Biochemist: This site mixes charged and greasy side chains on helices with a proline-rich tail, so a binder must cover nonpolar surface while satisfying polar groups that give up water. The target is the FAD assembly factor SdhE from a Rhodospirillaceae bacterium, and the binder is a nanobody.

The target sequence is MPAPLDIRRRQVRFRCWHRGTREMDLLLGRFADEHLVDLTEEGLGQLEALLEAPDPQLYAWYSGREPVPATYDTFVMRLFKNFRFTPPQP

The starting nanobody is EVQLVESGGGTVQPGGSLRLSCEVSGTGFRFLLWGWDRQAPGKQRELVATISKGGSINYADSVKGRFAISRDKDKNTVYLEMNNLKPEDTAVYYCDVMALDLRTGKYGESWGQGTQVTVSS

Predicted complex (target, then binder):
Amino acid sequence: MPAPLDIRRRQVRFRCWHRGTREMDLLLGRFADEHLVDLTEEGLGQLEALLEAPDPQLYAWYSGREPVPATYDTFVMRLFKNFRFTPPQP
Amino acid sequence: EVQLVESGGGTVQPGGSLRLSCEVSGTGFRFLLWGWDRQAPGKQRELVATISKGGSINYADSVKGRFAISRDKDKNTVYLEMNNLKPEDTAVYYCDVMALDLRTGKYGESWGQGTQVTVSS
């Protein structure tokens, strides 16, 4: 039987790259490309839950403008806060 | 389980340079993120720099342009090159990693014992 985890990873990657703004697509999409293959079912679930938050709220937690609520203060959130994407500037 | 050994700290004059090293070991772990934190006396621990398995790098604003993080993948060693050091950089510097324990499926973060960096005139 194919593992549901592989299907969930592909779905999560798609969600990360299709947030609706260039900035969030790149931030979450690059994060997913970097780390998604290394997440267990627990980590994937943490990321799935994080992606349910509205992007302005998610970015406020990421940037440190607002504290991360306990519900979202997971290993994946800590990994995400340590991720930076700095594209080349024109 | 995970062992981190920092080295390369010391005392330098303002404008000087130091290179910190951290050798990371541990059987049965998948390492995801390497980094350096620092803690000055009476202050909270702060992030200095991180580098991911795929090579993505993050710096604190206060060190950007002066510090450079890198990895030697063959030796499982992470480095911090510190240039143009200022008295404000005086702190204990900690190597850290975020890793997956392959036996338990649990994630964790580990730190070394720290190495002192002192910048004094």

Structural biologist: The structures and binding outcomes here are all computed, and none comes from an experiment. Numbering runs sequentially along each chain, without an antibody scheme.

Biochemist: What comes of changing the nanobody's leucine 33 to phenylalanine and serine 56 to glutamate?

Structural biologist: Leu33 in CDR1 rests against target Leu79 and Asn82, while Ser56 in CDR2 hydrogen-bonds to target Glu34. The variant ranks worse. No reliable binding arrangement emerges; repulsion from Glu34 is plausible, but either swap could be responsible.

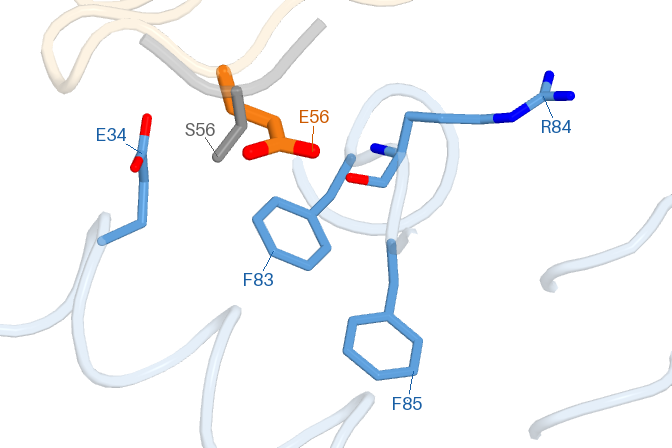
Serine 56 to glutamate, with the old side chain gray, the new one orange, and target Glu34, Phe83, Arg84 and Phe85 blue. Dashes in these pictures mark polar contacts in a single prediction; the description keeps to bonds found in a majority of the models.

Biochemist: And asparagine 58 to serine?

Structural biologist: Asn58 in CDR2 lies against target Arg84 and hydrogen-bonds to it. The swap is predicted to be damaging, with a geometry too uncertain to say why.

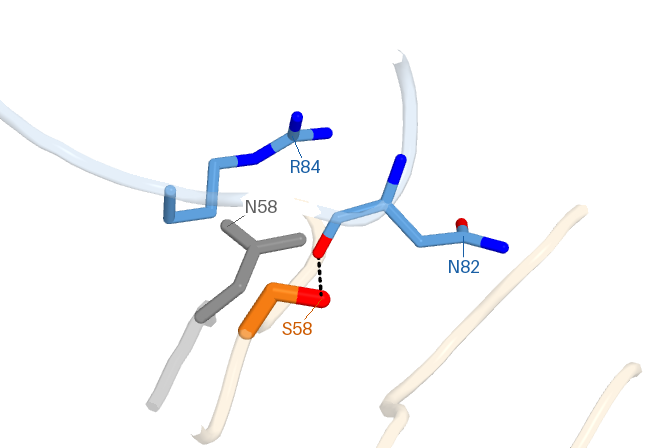
Asparagine 58 to serine, beside target Asn82 and Arg84.

Biochemist: Lysine 53 to arginine, with asparagine 58 to aspartate?

Structural biologist: Lys53 in CDR2 forms a salt bridge with target Asp38, and Asn58 meets target Arg84. This pair is predicted to bind worse than the start, and its contacts cannot be assigned.

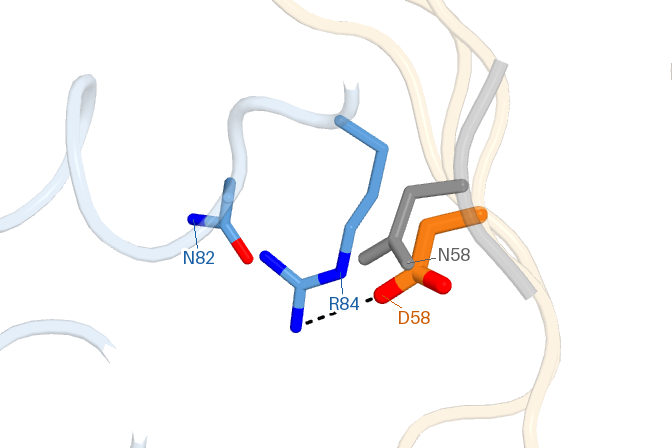
Asparagine 58 to aspartate, beside target Asn82 and Arg84.

Biochemist: What about asparagine 58 to glycine?

Structural biologist: That removes the side chain touching target Arg84. It is predicted to be tolerated, without gain, so the start remains the running best. The placement is uncertain, but that hydrogen bond seems dispensable.

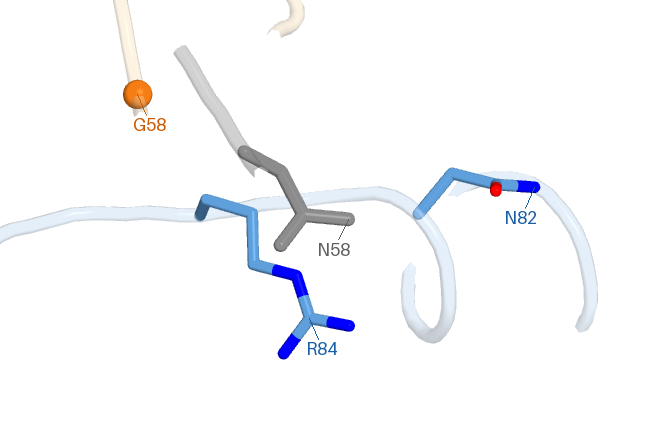
Asparagine 58 to glycine, beside target Asn82 and Arg84.

Biochemist: Leucine 32 to glycine, with isoleucine 57 to leucine?

Structural biologist: Leu32 in CDR1 nestles against target Asp38, Phe75 and Leu79, whereas Ile57 in CDR2 only grazes target Arg84. Together the swaps are expected to reduce affinity. Lost nonpolar packing may contribute, though there is no dependable structure to check.

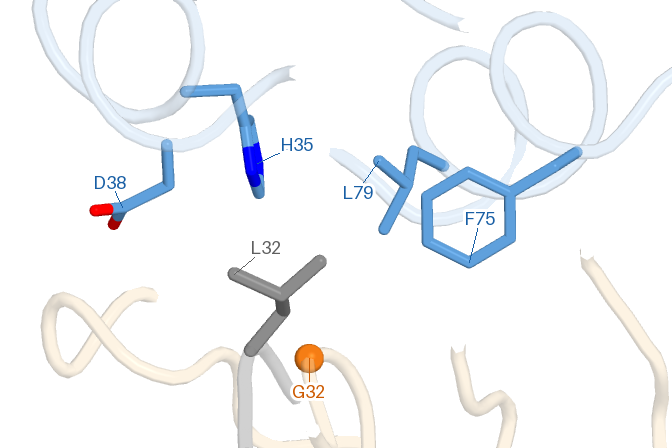
Leucine 32 to glycine, among target His35, Asp38, Phe75 and Leu79.

Biochemist: Arginine 30 to proline, with glycine 55 to valine?

Structural biologist: The nanobody's Arg30, in CDR1, makes a salt bridge to target Asp38, and Gly55 in CDR2 skims target Glu34. The variant ranks worse. Its contacts are unresolved, but losing the charge or restricting either loop's backbone could be costly.

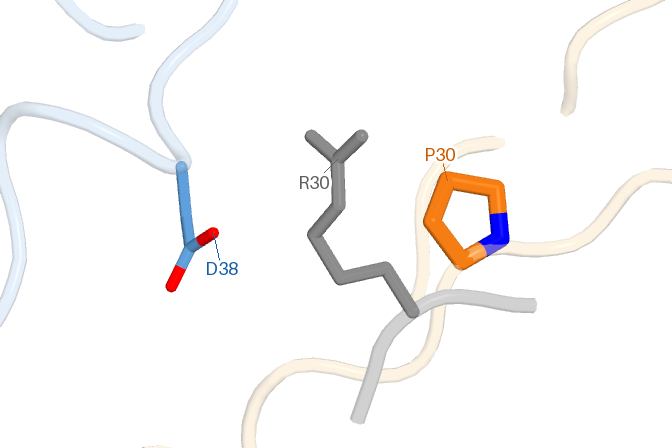
Arginine 30 to proline, near target Asp38.

Biochemist: Isoleucine 57 to tyrosine, with asparagine 58 to glycine?

Structural biologist: Both old residues meet target Arg84, Ile57 only faintly. This variant is predicted to bind far better and becomes the running best. Tyr57 lies against target Thr86, and its backbone hydrogen-bonds with the backbone of target Arg84, Phe85 and Thr86. Nanobody Ser56 gains packing against target Glu34 and Phe85, as does framework Leu47 against target Asn82. Glycine alone changes little, so tyrosine seems necessary to this gain, perhaps with glycine letting the backbones approach.

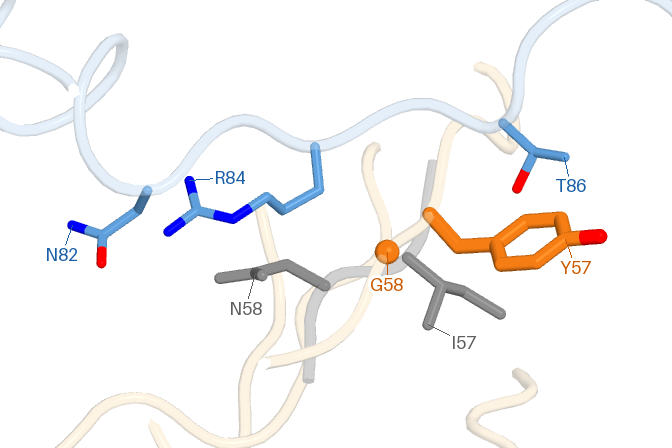
Isoleucine 57 to tyrosine and asparagine 58 to glycine, with target Asn82, Arg84 and Thr86.

Biochemist: On that background, serine 56 to phenylalanine?

Structural biologist: Ser56 now hydrogen-bonds to target Glu34 and touches Phe83 and Phe85. The swap is expected to enhance affinity greatly, and it is carried forward. The ring contacts those same residues and reaches the target's own Arg30, Pro87 and Pro88. Burying a broad nonpolar face between helix and tail probably outweighs the lost hydrogen bond.

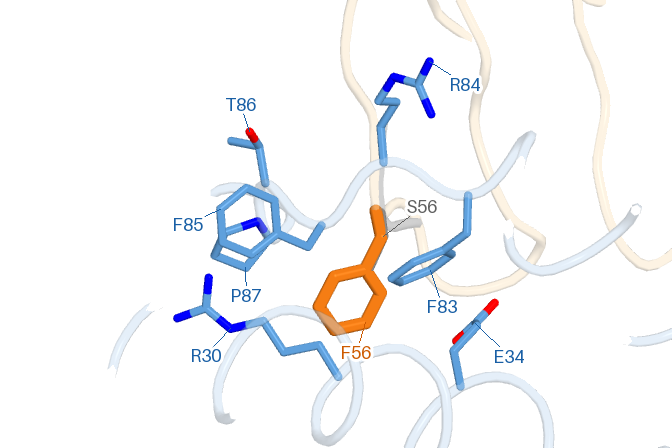
Serine 56 to phenylalanine, among target Arg30, Glu34, Phe83, Phe85 and Pro87.

Biochemist: Leucine 32 to threonine?

Structural biologist: Leu32 still covers target Asp38, Phe75 and Leu79. Threonine is predicted to destabilize the complex. It hardly reaches that patch, and the salt bridge from nanobody Glu109 to target Arg78 disappears. A shorter, more polar side chain probably leaves the patch poorly covered.

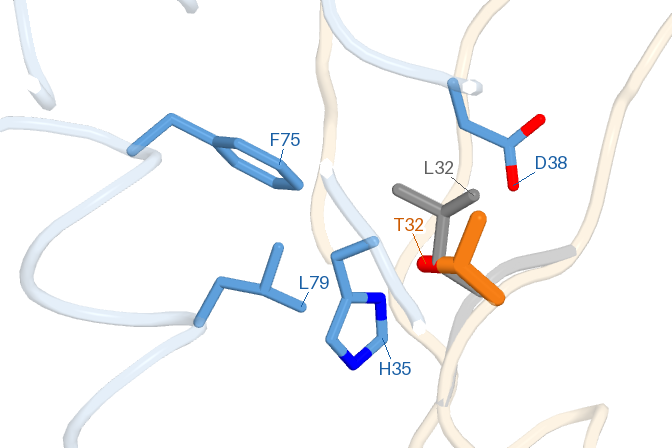
Leucine 32 to threonine, among target His35, Asp38, Phe75 and Leu79.

Biochemist: Tryptophan 34 to tyrosine, with glycine 108 to alanine?

Structural biologist: Trp34 in CDR1 has no persistent target contact, and Gly108 in CDR3 just brushes target Phe75. The pair is predicted to be advantageous and joins the running best. Neither new residue adds contact. Nanobody Glu109 gains packing against target Arg78, while nanobody Arg30 and Leu100 lose some of theirs. These contacts do not explain the gain.

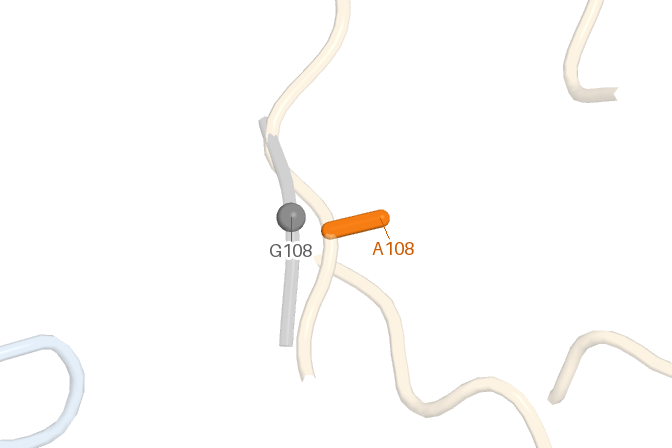
Glycine 108 to alanine, with no target residue close enough to draw.

Biochemist: Tyrosine 57 to tryptophan, with tyrosine 59 to phenylalanine?

Structural biologist: Tyr57 pairs with the backbone of target Arg84 and Thr86, while nearby Tyr59 scarcely meets Arg84. The variant ranks about the same and is not kept. Trp57 retains the pairing and adds a hydrogen bond to the backbone of target Pro87, so either ring seems to serve.

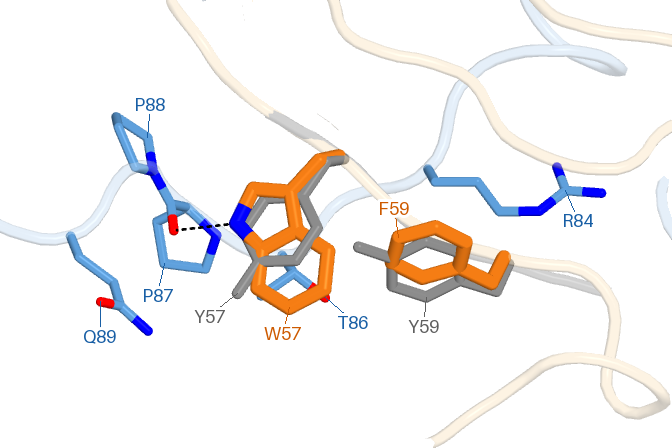
Tyrosine 57 to tryptophan and tyrosine 59 to phenylalanine, along target Arg84, Thr86 and Pro87.

Biochemist: Leucine 32 to phenylalanine, with phenylalanine 56 to proline?

Structural biologist: Leu32 sits on the target's Phe75 and Leu79, and Phe56 spans its helix and tail. The variant ranks far worse. Phe32 adds contact with target His35 and Leu39, but Pro56 merely grazes target Phe85, and nanobody Arg30 loses its salt bridge. Removing the ring at 56 is a likely cause, although the swaps are not separated.

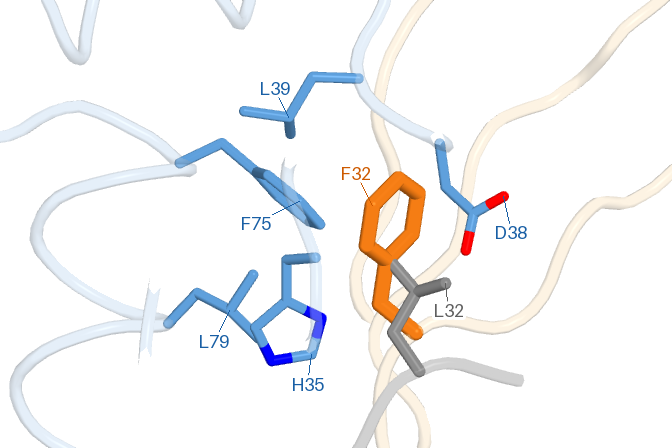
Leucine 32 to phenylalanine, among target His35, Asp38, Leu39, Phe75 and Leu79.

Biochemist: What about lysine 53 to arginine alone?

Structural biologist: Lys53 pairs with target Asp38, and its backbone hydrogen-bonds to target Glu34. Arginine is predicted to be tolerated, leaving the running best unchanged. The backbone bond survives while the salt bridge goes, suggesting that this bridge contributes little.

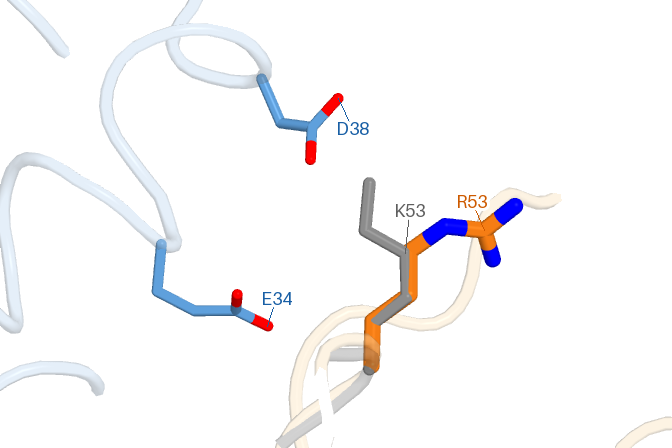
Lysine 53 to arginine, near target Glu34 and Asp38.

Biochemist: Leucine 100 to asparagine?

Structural biologist: Leu100 in CDR3 now only skims target Asp38 and Thr40. Predicted binding is about the same, and leucine stays. Asn100 hydrogen-bonds to the backbone of Asp38, perhaps merely replacing a bond to water.

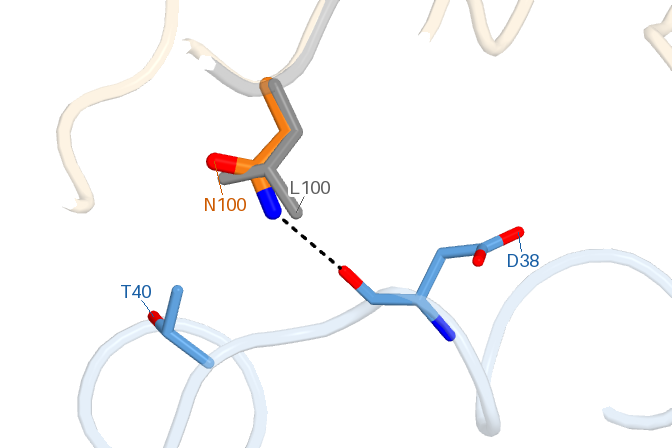
Leucine 100 to asparagine, near target Asp38 and Thr40.

Biochemist: Phenylalanine 56 to tyrosine?

Structural biologist: Phe56 touches target Arg30, Glu34, Phe83, Phe85, Pro87 and Pro88. Tyrosine ranks level with it and is not adopted. It keeps the same partners, so the ring appears to matter and the hydroxyl to add little.

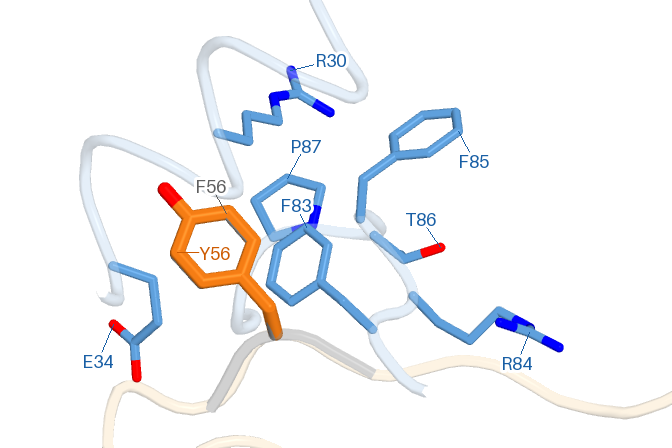
Phenylalanine 56 to tyrosine, among target Arg30, Glu34, Phe83, Phe85 and Pro87.

Biochemist: Tyrosine 57 to threonine, with glycine 58 to asparagine?

Structural biologist: Tyr57 holds the backbone of the target's tail, with Gly58 lightly touching target Arg84. The combination is predicted to be severely damaging. Asn58 rests against Arg84 again, but the backbone pairing vanishes, and nanobody Phe56 loses target Phe85 and Pro87. These neighboring positions seem to hold the tail cooperatively.

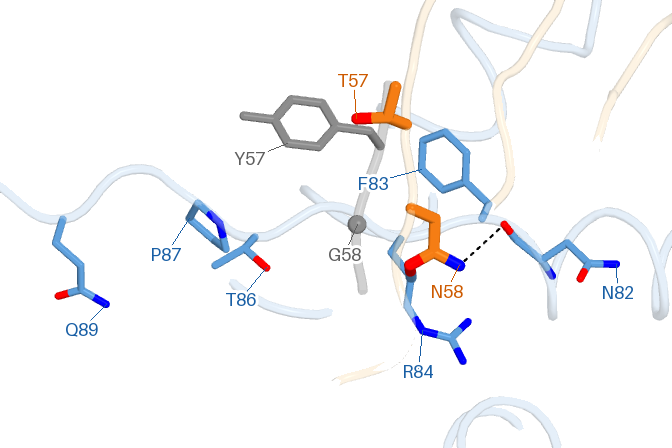
Tyrosine 57 to threonine and glycine 58 to asparagine, with target Asn82, Arg84, Thr86 and Pro87.

Biochemist: Phenylalanine 56 to arginine?

Structural biologist: The ring lies between target Glu34 and the tail's phenylalanines and prolines. With arginine, the nanobody is predicted to bind far worse. Arg56 gains a salt bridge to Glu34 but loses target Arg30, Pro87 and Pro88, and nanobody Tyr57 loses its backbone bond to target Arg84. Charge pairing apparently cannot replace the ring's packing.

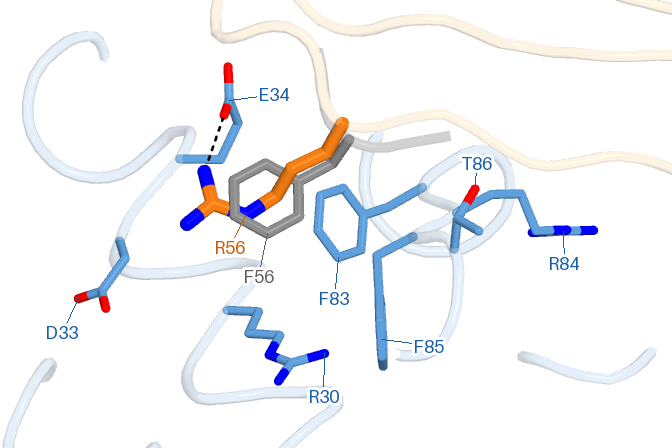
Phenylalanine 56 to arginine, among target Arg30, Glu34, Phe83 and Phe85.

Biochemist: Leucine 100 to arginine?

Structural biologist: Leu100 has only glancing contact with target Asp38 and Thr40. The swap is predicted to be tolerated but is not retained. Arg100 hydrogen-bonds to the backbone of Asp38 and leans on Thr40; as with asparagine, added contact here seems to buy little.

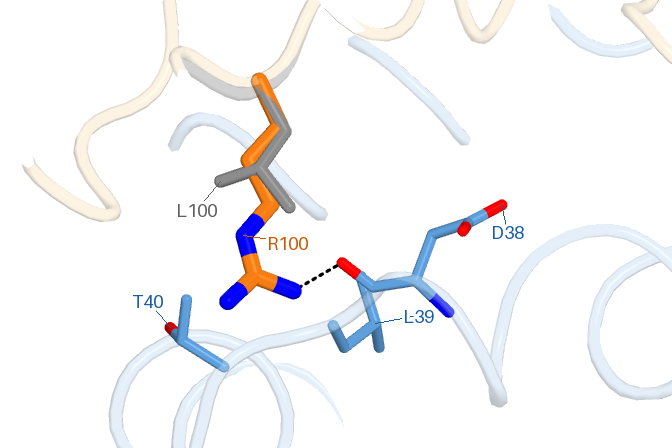
Leucine 100 to arginine, near target Asp38, Leu39 and Thr40.

Biochemist: Phenylalanine 56 to leucine, with tyrosine 107 to tryptophan?

Structural biologist: Phe56 bridges the target's helix and tail, while Tyr107 in CDR3 hydrogen-bonds to target Thr40 and touches Gly43 and Phe75. The pair is predicted to destabilize the complex greatly. Leu56 reaches only target Glu34 and Phe83, and Trp107 contacts target Phe75 and Arg78 without bonding to Thr40. Either loss could matter.

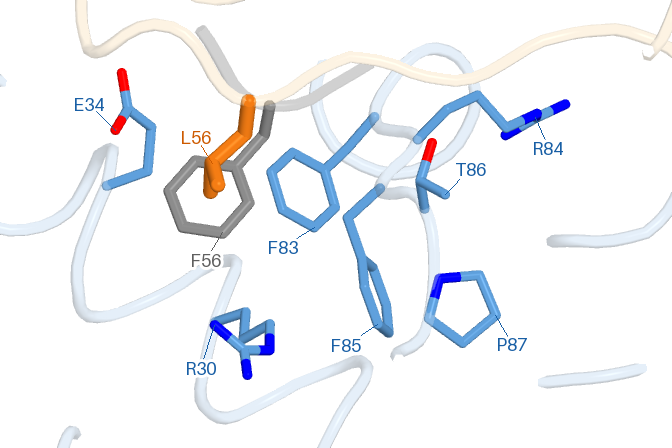
Phenylalanine 56 to leucine, among target Arg30, Glu34, Phe83, Phe85 and Pro87.

Biochemist: Which design ranks best overall?

Structural biologist: The one carrying Tyr34, Phe56, Tyr57, Gly58 and Ala108. It is predicted to bind far better than the start, with a confidently modelled interface.

Its sequence is EVQLVESGGGTVQPGGSLRLSCEVSGTGFRFLLYGWDRQAPGKQRELVATISKGGFYGYADSVKGRFAISRDKDKNTVYLEMNNLKPEDTAVYYCDVMALDLRTGKYAESWGQGTQVTVSS

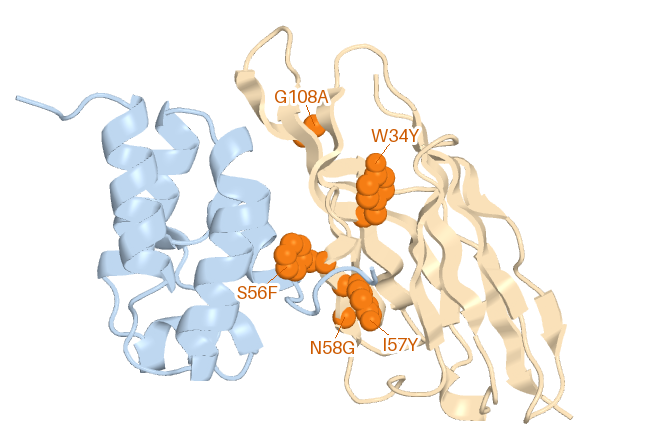
The final complex, with the target pale blue, the nanobody pale orange and side chains that differ from the start as orange spheres.

Biochemist: So what does this target want from a binder?

Structural biologist: The predictions favor a CDR2 that holds the target's tail: phenylalanine or tyrosine at 56, then a large aromatic at 57 with glycine at 58, pairing backbone to backbone. They favor leucine at 32 over the target's Phe75 and Leu79, and support nanobody Tyr34 and Ala108 only as a pair. The best model also keeps nanobody Arg30, Tyr107 and Glu109 bonded to target Asp38, Thr40 and Arg78, respectively, though no variant isolates their contributions.

Positions 53 and 100 allow some latitude. The predictions disfavor small residues at 32, nonaromatic ones at 56, even with a complementary charge, and swaps at 57 and 58 that release the target's tail.